Q: The target is an MBL fold metallo-hydrolase from Chloroflexota, possibly a single domain of it.

Target sequence: MLREFQSRVVDRARITALPAYSTSSAVHARENGGLGFLISVNLFDVLYVGDTEVTPEMQRVSPDIAILPIDGNGTMSVEVAAQYVVETRPRYVIPCNWGAGGITAADVDRFKTLVGDRAIVHVPPQPK

Starting minibinder sequence: SEEEIIKKMLEEKKEEKKELEKEMKILKKILNILKNAYKSFKEEADPNNPEEVNFIKEIKKIIITLKKFYKIVKEEYDDVEAEIKKLEAML

This is the structural model for those sequences.
Amino acid sequence: MLREFQSRVVDRARITALPAYSTSSAVHARENGGLGFLISVNLFDVLYVGDTEVTPEMQRVSPDIAILPIDGNGTMSVEVAAQYVVETRPRYVIPCNWGAGGITAADVDRFKTLVGDRAIVHVPPQPK
Amino acid sequence: SEEEIIKKMLEEKKEEKKELEKEMKILKKILNILKNAYKSFKEEADPNNPEEVNFIKEIKKIIITLKKFYKIVKEEYDDVEAEIKKLEAML
């Protein structure tokens, strides 16, 4: 079990838990214990930020792959997620938390447009 | 009392179980996202582009690592669940 800022080494890989929380609403309050994960293998980093807005902890990470929510409502909006990409410059970004409710393929296209050529945006089929 | 001590231990173990369930859920979500990305990228990649070939290899390494980590967390979950059953039998 990993708590915030704890790491576990598996073979030569490191997996670090980071806090995931909303700064502007109670939907994902810090005390709920939401987590993101930074997974590092041979200097290749994948950051899953979790259900979070932009936090100081996430701003300090410059991963090769960033997995970001774009649904808003206690997580990152499209605009906030795009700004995170501009600031941290991952090579590759995968938007998540879209396809249900009011967050559509058009919102994903807007995210791609805002990111531009600053990162490769990959949109896999929505998991069920 | 002994009963009160057992009930407190049980409450703590049930909380551990909940935290491990959350961790497994997050790991499954990450695994699904990365497996789908891996599949799509393999289908679309230019095999003559070394950067794209390397990226696919690195995603695969991450997926393998996460599967191993998930197994570790699942074992911890199973141990906690067995402990809960033992404590419940003592009441």

A: Every structure and outcome here is computed rather than measured, with designs ranked by how their predicted interfaces score.

Q: The first design changes the binder's lysine 61 to arginine and phenylalanine 69 to alanine, both in helix 2. Lys61 touches target Val41, and Phe69 lies against target Leu2, Arg8, Val10 and Ile15. How does it fare?

A: It ranks lower than the starting design, which remains the parent. Arg61 still touches Val41, but Ala69 reaches only Val10. Losing the ring's coverage may cost something, though the two mutations cannot be separated.

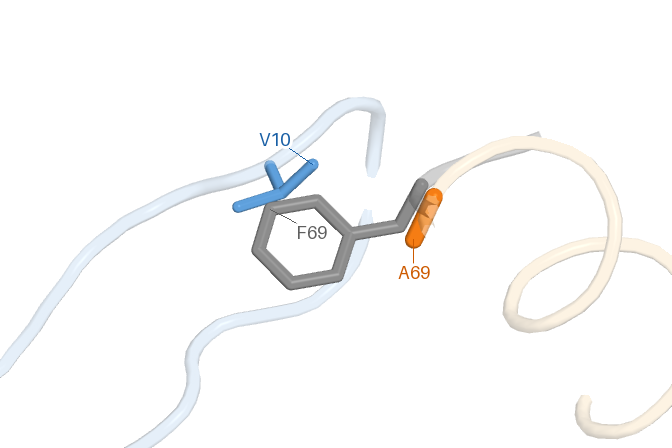
Phenylalanine 69 to alanine near target Val10, with the old side chain gray, the new one orange and target residues blue. Here and below, any dashes link polar atoms that lie close in one sampled model; some don't hold up in repeat predictions, and the text doesn't count them.

Q: What about leucine 20 to isoleucine, leucine 27 to methionine and isoleucine 72 to valine? On the target, Leu20 meets Met1, Leu27 meets Phe37, and Ile72 grazes Arg8 and Val10.

A: The ranking is about level, so the parent stays. Ile20 keeps Met1, Val72 settles against Arg8, and Met27 has no lasting contact. These sites seem to tolerate modest hydrophobic swaps.

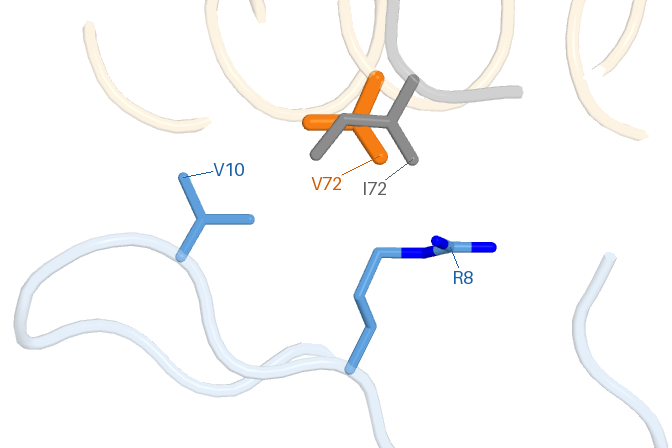
Isoleucine 72 to valine, beside target Arg8 and Val10.

Q: Next come lysine 68 to glutamine and isoleucine 72 to threonine. Lys68 touches target Val10 and forms a salt bridge with target Asp11, while Ile72 only skims the surface.

A: This design ranks far lower, and its position on the target cannot be reliably predicted. Glutamine lacks the charge to pair with Asp11, a plausible cause, but the more polar Thr72 could also contribute.

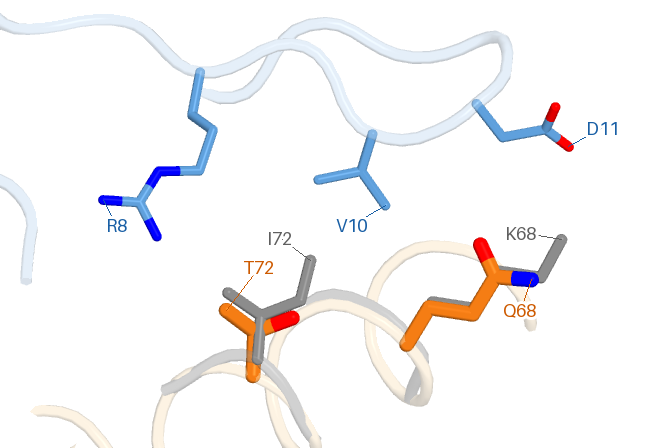
Lysine 68 to glutamine and isoleucine 72 to threonine, with target Arg8, Val10 and Asp11.

Q: And isoleucine 26 to leucine, alanine 37 to valine and phenylalanine 55 to arginine? Ile26 rests on target Phe37 and Tyr48, Ala37 brushes target Ile94, His122 and Pro124, and Phe55 covers target Phe44, Ile65 and Tyr92.

A: Together they rank much lower. Leu26 adds target Leu35 and Val37 meets Ile94, but Arg55 keeps only Tyr92, to which it hydrogen-bonds. A charge probably suits that hydrophobic patch poorly, although the other mutations may share the cost.

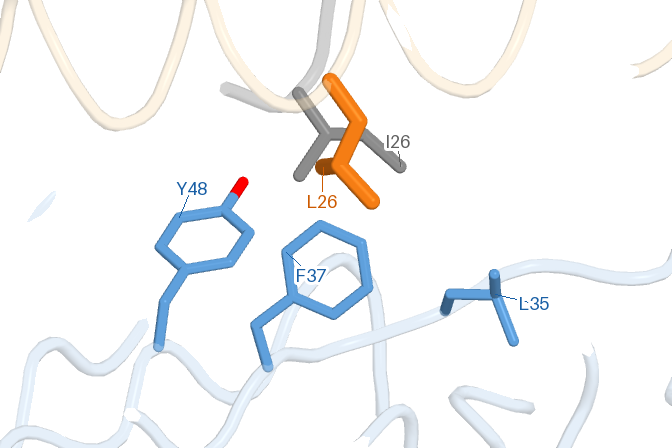
Isoleucine 26 to leucine, among target Leu35, Phe37 and Tyr48.

Q: Suppose phenylalanine 55 to arginine comes with isoleucine 33 to glutamate and phenylalanine 41 to histidine. In helix 1, Ile33 sits against target Ile67 and Ile94, and Phe41 against target Tyr92.

A: The design falls far below the parent, with no dependable placement. Three hydrophobic side chains become polar or charged at once, likely leaving the target's nonpolar strands poorly matched.

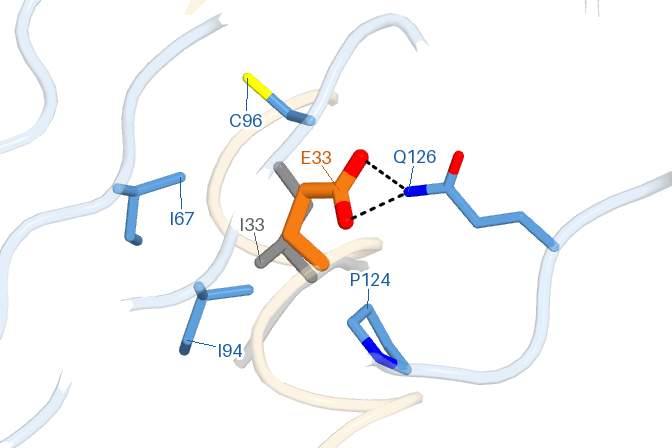
Isoleucine 33 to glutamate, near target Ile67, Ile94 and Cys96.

Q: What happens with phenylalanine 55 to leucine and threonine 65 to isoleucine? Phe55 has the patch just described, and the binder's Thr65 touches target Ala13.

A: The pair ranks higher and becomes the parent. Leu55 holds target Ile65 and Tyr92, while the binder's new Ile65 spans target Val10, Ala13 and Val41. Replacing a hydroxyl with more hydrocarbon plausibly fills this nonpolar spot better, though neither mutation is seen alone. Elsewhere, binder Lys29 gains a salt bridge to target Asp51.

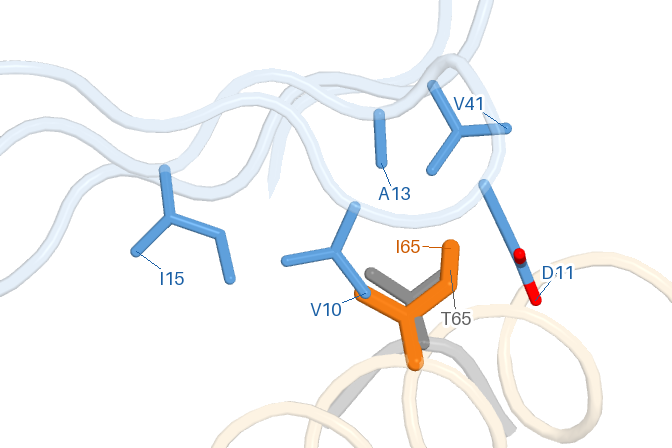
Threonine 65 to isoleucine, with target Val10, Ala13 and Val41.

Q: That parent now takes isoleucine 33 to aspartate, glutamate 44 to lysine and glutamate 76 to tyrosine. Ile33 contacts target Ile67 and Ile94, and Glu44 hardly reaches target His122. Glu76 hydrogen-bonds to the target's Met1 backbone and pairs with its Arg8.

A: It ranks far lower, and the modelled arrangement is too uncertain to read. An acid facing two isoleucines is again a suspect, since burying a charge is costly, but Glu76's charge is lost too.

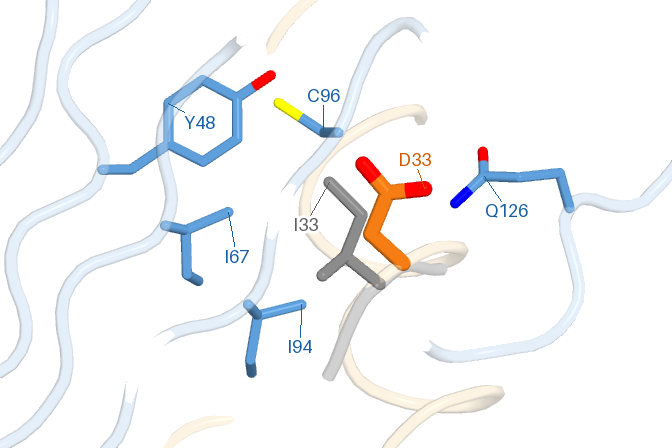
Isoleucine 33 to aspartate, near target Tyr48, Ile67 and Ile94.

Q: How about isoleucine 30 to methionine and phenylalanine 69 to glycine? Ile30 lies on target Phe37 and Tyr48, and Phe69 still covers target Leu2, Arg8, Val10 and Ile15.

A: There is little change in rank, and neither is kept. Met30 touches target Ile39 and Tyr48, while Gly69 scarcely reaches Ile15. New contacts along helix 1 may compensate. The ring at 69 is evidently dispensable here, so its loss is an incomplete explanation for the alanine design.

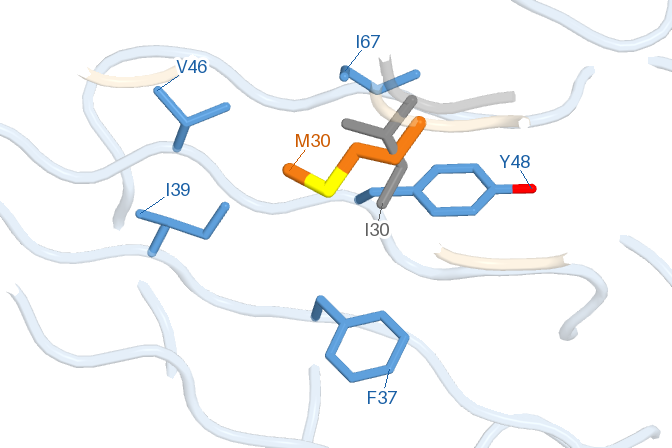
Isoleucine 30 to methionine, among target Phe37, Ile39 and Tyr48.

Q: Next are the binder's isoleucine 65 to valine and lysine 68 to isoleucine. Ile65 touches target Val10, Ala13 and Val41, and Lys68 pairs with target Asp11.

A: This one ranks lower. Val65 trades Val41 for target Ile15, and Ile68 touches Val10 but gives up the salt bridge. As with glutamine at 68, the missing charge is a reasonable suspect.

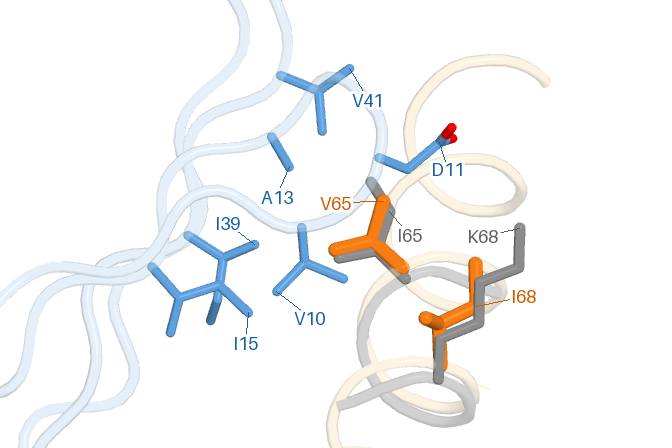
Isoleucine 65 to valine and lysine 68 to isoleucine, with target Val10, Asp11, Ala13 and Val41.

Q: What if isoleucine 65 to valine comes instead with lysine 29 to glycine and isoleucine 62 to valine? Lys29 hydrogen-bonds to target Tyr48 and Asn97 and pairs with Asp51. Ile62 nestles among target Ile39, Val41 and Val46.

A: It ranks about even with the parent, which stays. Gly29 loses those polar links, Val62 keeps its neighbors and adds target Phe44, and Val65 shifts as before. Lys29 appears optional, and the tolerance of Val65 points further toward Lys68 in the previous drop.

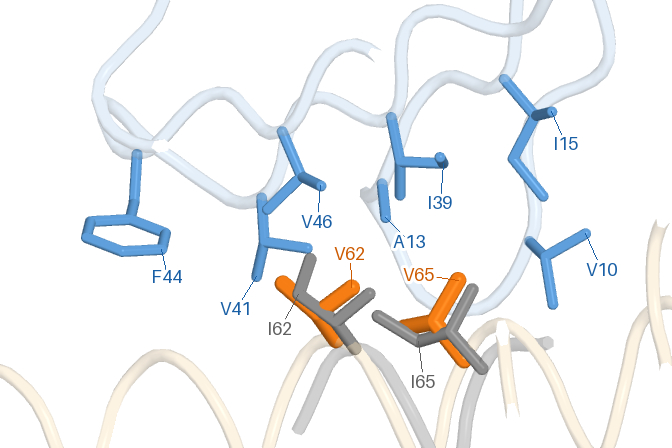
Isoleucine 65 to valine and isoleucine 62 to valine, with target Val10, Ala13, Ile39, Val41 and Phe44.

Q: And asparagine 36 to serine with glutamate 44 to arginine? Asn36 leans on target Pro124, and Glu44 is just within reach of target His122.

A: The rank holds roughly steady, and the parent is unchanged. Ser36 only skims the loop around Pro124, and Arg44 finds no regular partner. Both probably lie too near the rim to matter much.

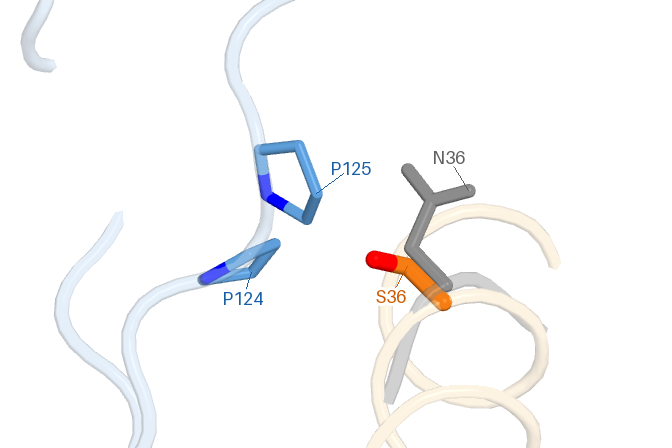
Asparagine 36 to serine, beside target Pro124 and Pro125.

Q: Now take isoleucine 33 to glutamate with glutamate 76 to alanine. Ile33 again starts against target Ile67 and Ile94, and Glu76 against target Met1 and Arg8.

A: The result ranks far lower. Glu33 retains only Ile67, and Ala76 lets go of the target. Every design with an acid at 33 has dropped steeply, suggesting a need for a hydrophobic side chain, though each carries other mutations.

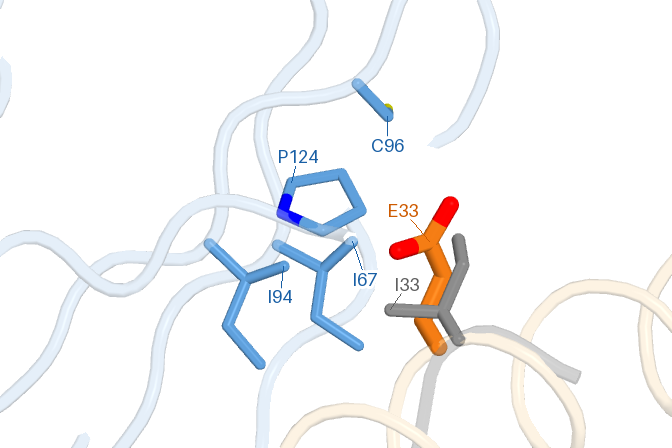
Isoleucine 33 to glutamate, with target Ile67, Ile94 and Pro124.

Q: What of isoleucine 26 to tyrosine, serine 40 to threonine and glutamate 58 to glutamine? Ile26 touches target Phe37 and Tyr48, Ser40 touches target Pro124 and hydrogen-bonds to His122, and Glu58 meets target Phe44.

A: They rank well below the parent. Tyr26 hydrogen-bonds to the target's Leu35 backbone but leaves Tyr48. Thr40 touches His122 without the hydrogen bond, and Gln58 stays on Phe44. Leucine at 26 also accompanied a steep drop, so isoleucine's shape may matter.

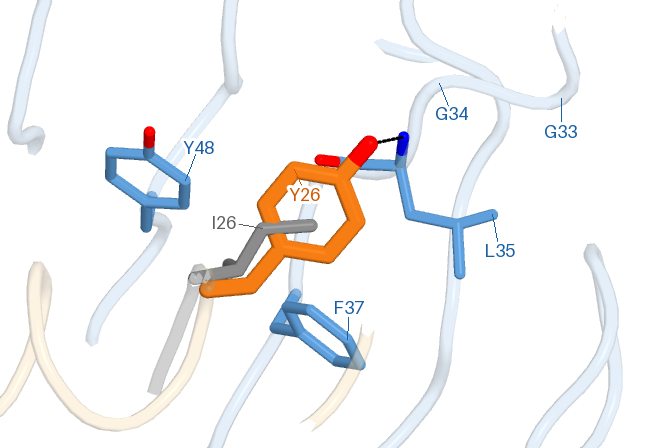
Isoleucine 26 to tyrosine, among target Leu35, Phe37 and Tyr48.

Q: Consider isoleucine 30 to tryptophan, where the binder meets target Phe37 and Tyr48, with phenylalanine 69 to leucine, at the patch around target Val10 and Ile15.

A: That ranks far lower. Trp30 adds target Ile39, Leu69 keeps only Ile15, and binder residues 62 and 65 lose target Val41. Since methionine at 30 with glycine at 69 is tolerated, tryptophan's bulk may be disturbing the fit.

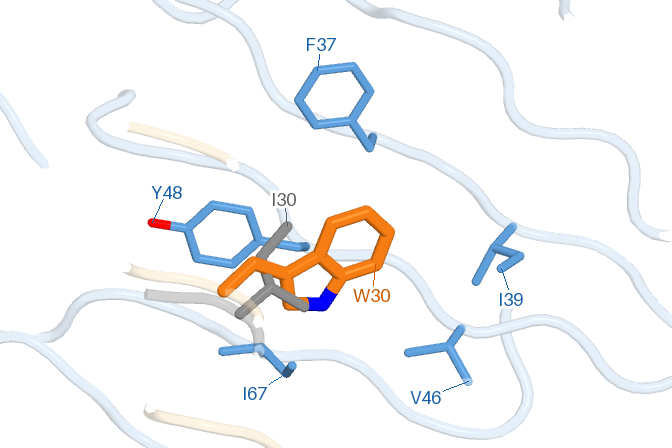
Isoleucine 30 to tryptophan, with target Phe37, Ile39 and Tyr48.

Q: How do lysine 22 to leucine, glutamate 58 to methionine and valine 73 to isoleucine fare? Lys22 hydrogen-bonds to the backbone of target Asn32 and Gly33, Glu58 touches target Phe44, and Val73 has no consistent contact.

A: This design ranks higher and takes over as parent. Met58 reaches both Val41 and Phe44 on the target, Leu22 merely brushes the Asn32 loop, and Ile73 grazes target Met1. Binder Glu19 also gains a salt bridge to target Arg3. Methionine's nonpolar chain plausibly suits its neighbors better than an acid, but the credit belongs to the set.

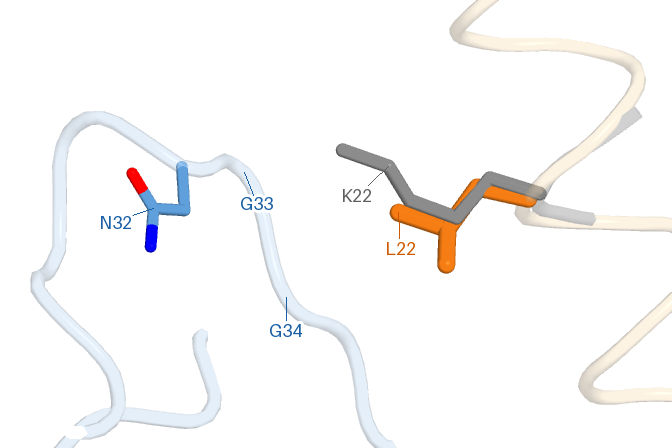
Lysine 22 to leucine, beside target Asn32, Gly33 and Gly34.

Q: From there, what about glutamate 19 to leucine and glutamate 76 to aspartate? Both contact target Met1, and they form salt bridges with target Arg3 and Arg8, respectively.

A: The ranking barely moves, so the parent stays. Leu19 lies against Met1 and Arg3, and the shorter Asp76 keeps the backbone hydrogen bond to Met1. Both salt bridges vanish, suggesting that neither is essential.

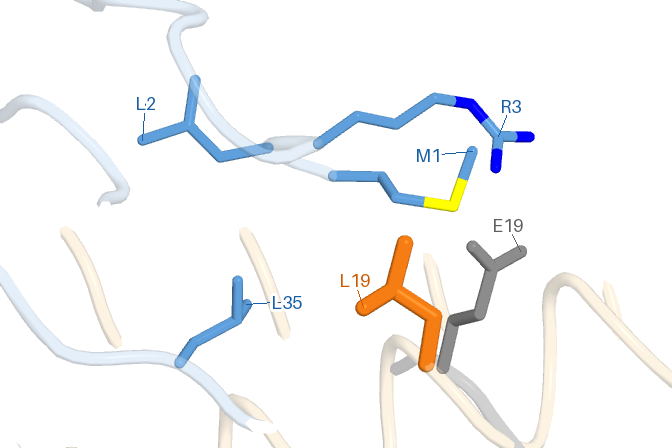
Glutamate 19 to leucine, near target Met1 and Arg3.

Q: Next are glutamate 16 to glutamine, phenylalanine 41 to glutamine and phenylalanine 69 to tryptophan. Glu16 touches target Met1, Phe41 touches target Tyr92 and His122, and Phe69 has its usual patch.

A: The design ranks much lower. Gln16 keeps Met1, and Gln41 hydrogen-bonds to His122 but loses Tyr92. Trp69 trades target Arg8 for Phe37, which binder Ile30 no longer touches. Lost aromatic packing at 41 or crowding at 69 could be responsible.

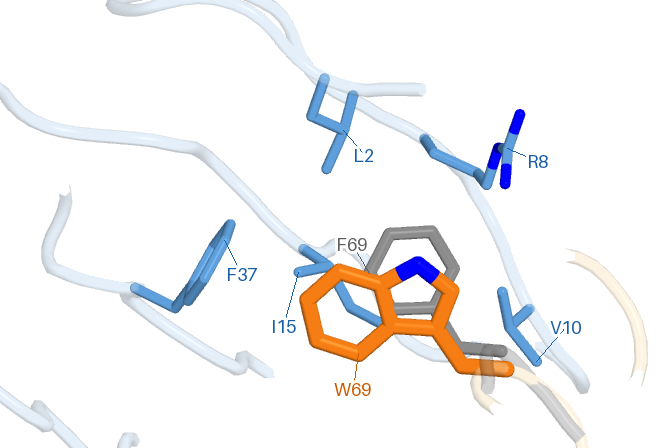
Phenylalanine 69 to tryptophan, among target Leu2, Val10, Ile15 and Phe37.

Q: And glutamate 23 to histidine with leucine 55 to tyrosine? Glu23 touches target Met1, Leu2 and Leu35 and hydrogen-bonds to the Leu2 backbone. Leu55 now contacts target Phe44, Ile65 and Tyr92.

A: It ranks about the same and is not carried forward. His23 preserves the backbone bond. Tyr55 keeps target Ile65 and Tyr92 and hydrogen-bonds to His122, while binder Phe41 loses Tyr92. Gains and losses may cancel.

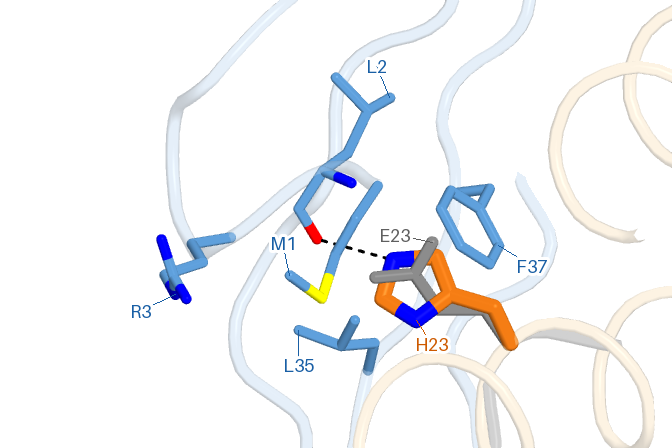
Glutamate 23 to histidine, with target Met1, Leu2 and Leu35.

Q: Which design is best overall?

A: The one combining lysine 22 to leucine, phenylalanine 55 to leucine, glutamate 58 to methionine, threonine 65 to isoleucine and valine 73 to isoleucine. It ranks far higher than the start, and its interface is predicted with confidence.

Final sequence: SEEEIIKKMLEEKKEEKKELELEMKILKKILNILKNAYKSFKEEADPNNPEEVNLIKMIKKIIIILKKFYKIIKEEYDDVEAEIKKLEAML

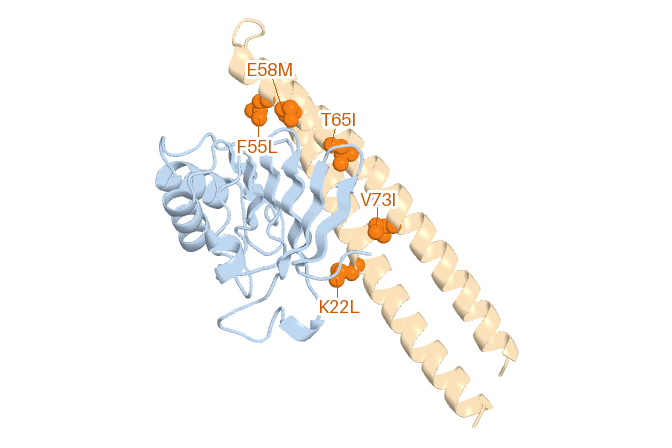
The final complex, with the target pale blue, the binder pale orange and side chains that differ from the start as orange spheres.

Q: What does this target want from a binder?

A: The predictions favor two helices laying hydrophobic side chains across the target's strands, though the role of any one position is inferred from combined mutations. On helix 1, they favor isoleucine at 26 and isoleucine or methionine at 30 near target Tyr48, isoleucine at 33 against target Ile67 and Ile94, and phenylalanine at 41 by target Tyr92.

On helix 2, they favor leucine or tyrosine at 55, methionine at 58, and isoleucine or valine at 62 and 65, covering the target's nonpolar surface from Tyr92 through Phe44 and Val41 to Val10. Lysine at 68, opposite target Asp11, looks like the charge most worth keeping, while the salt bridges from binder positions 19, 29 and 76 seem optional.

The predictions argue against acids at 33, arginine at 55, polar replacements at 41, and bulkier rings at 26, 30 or 69.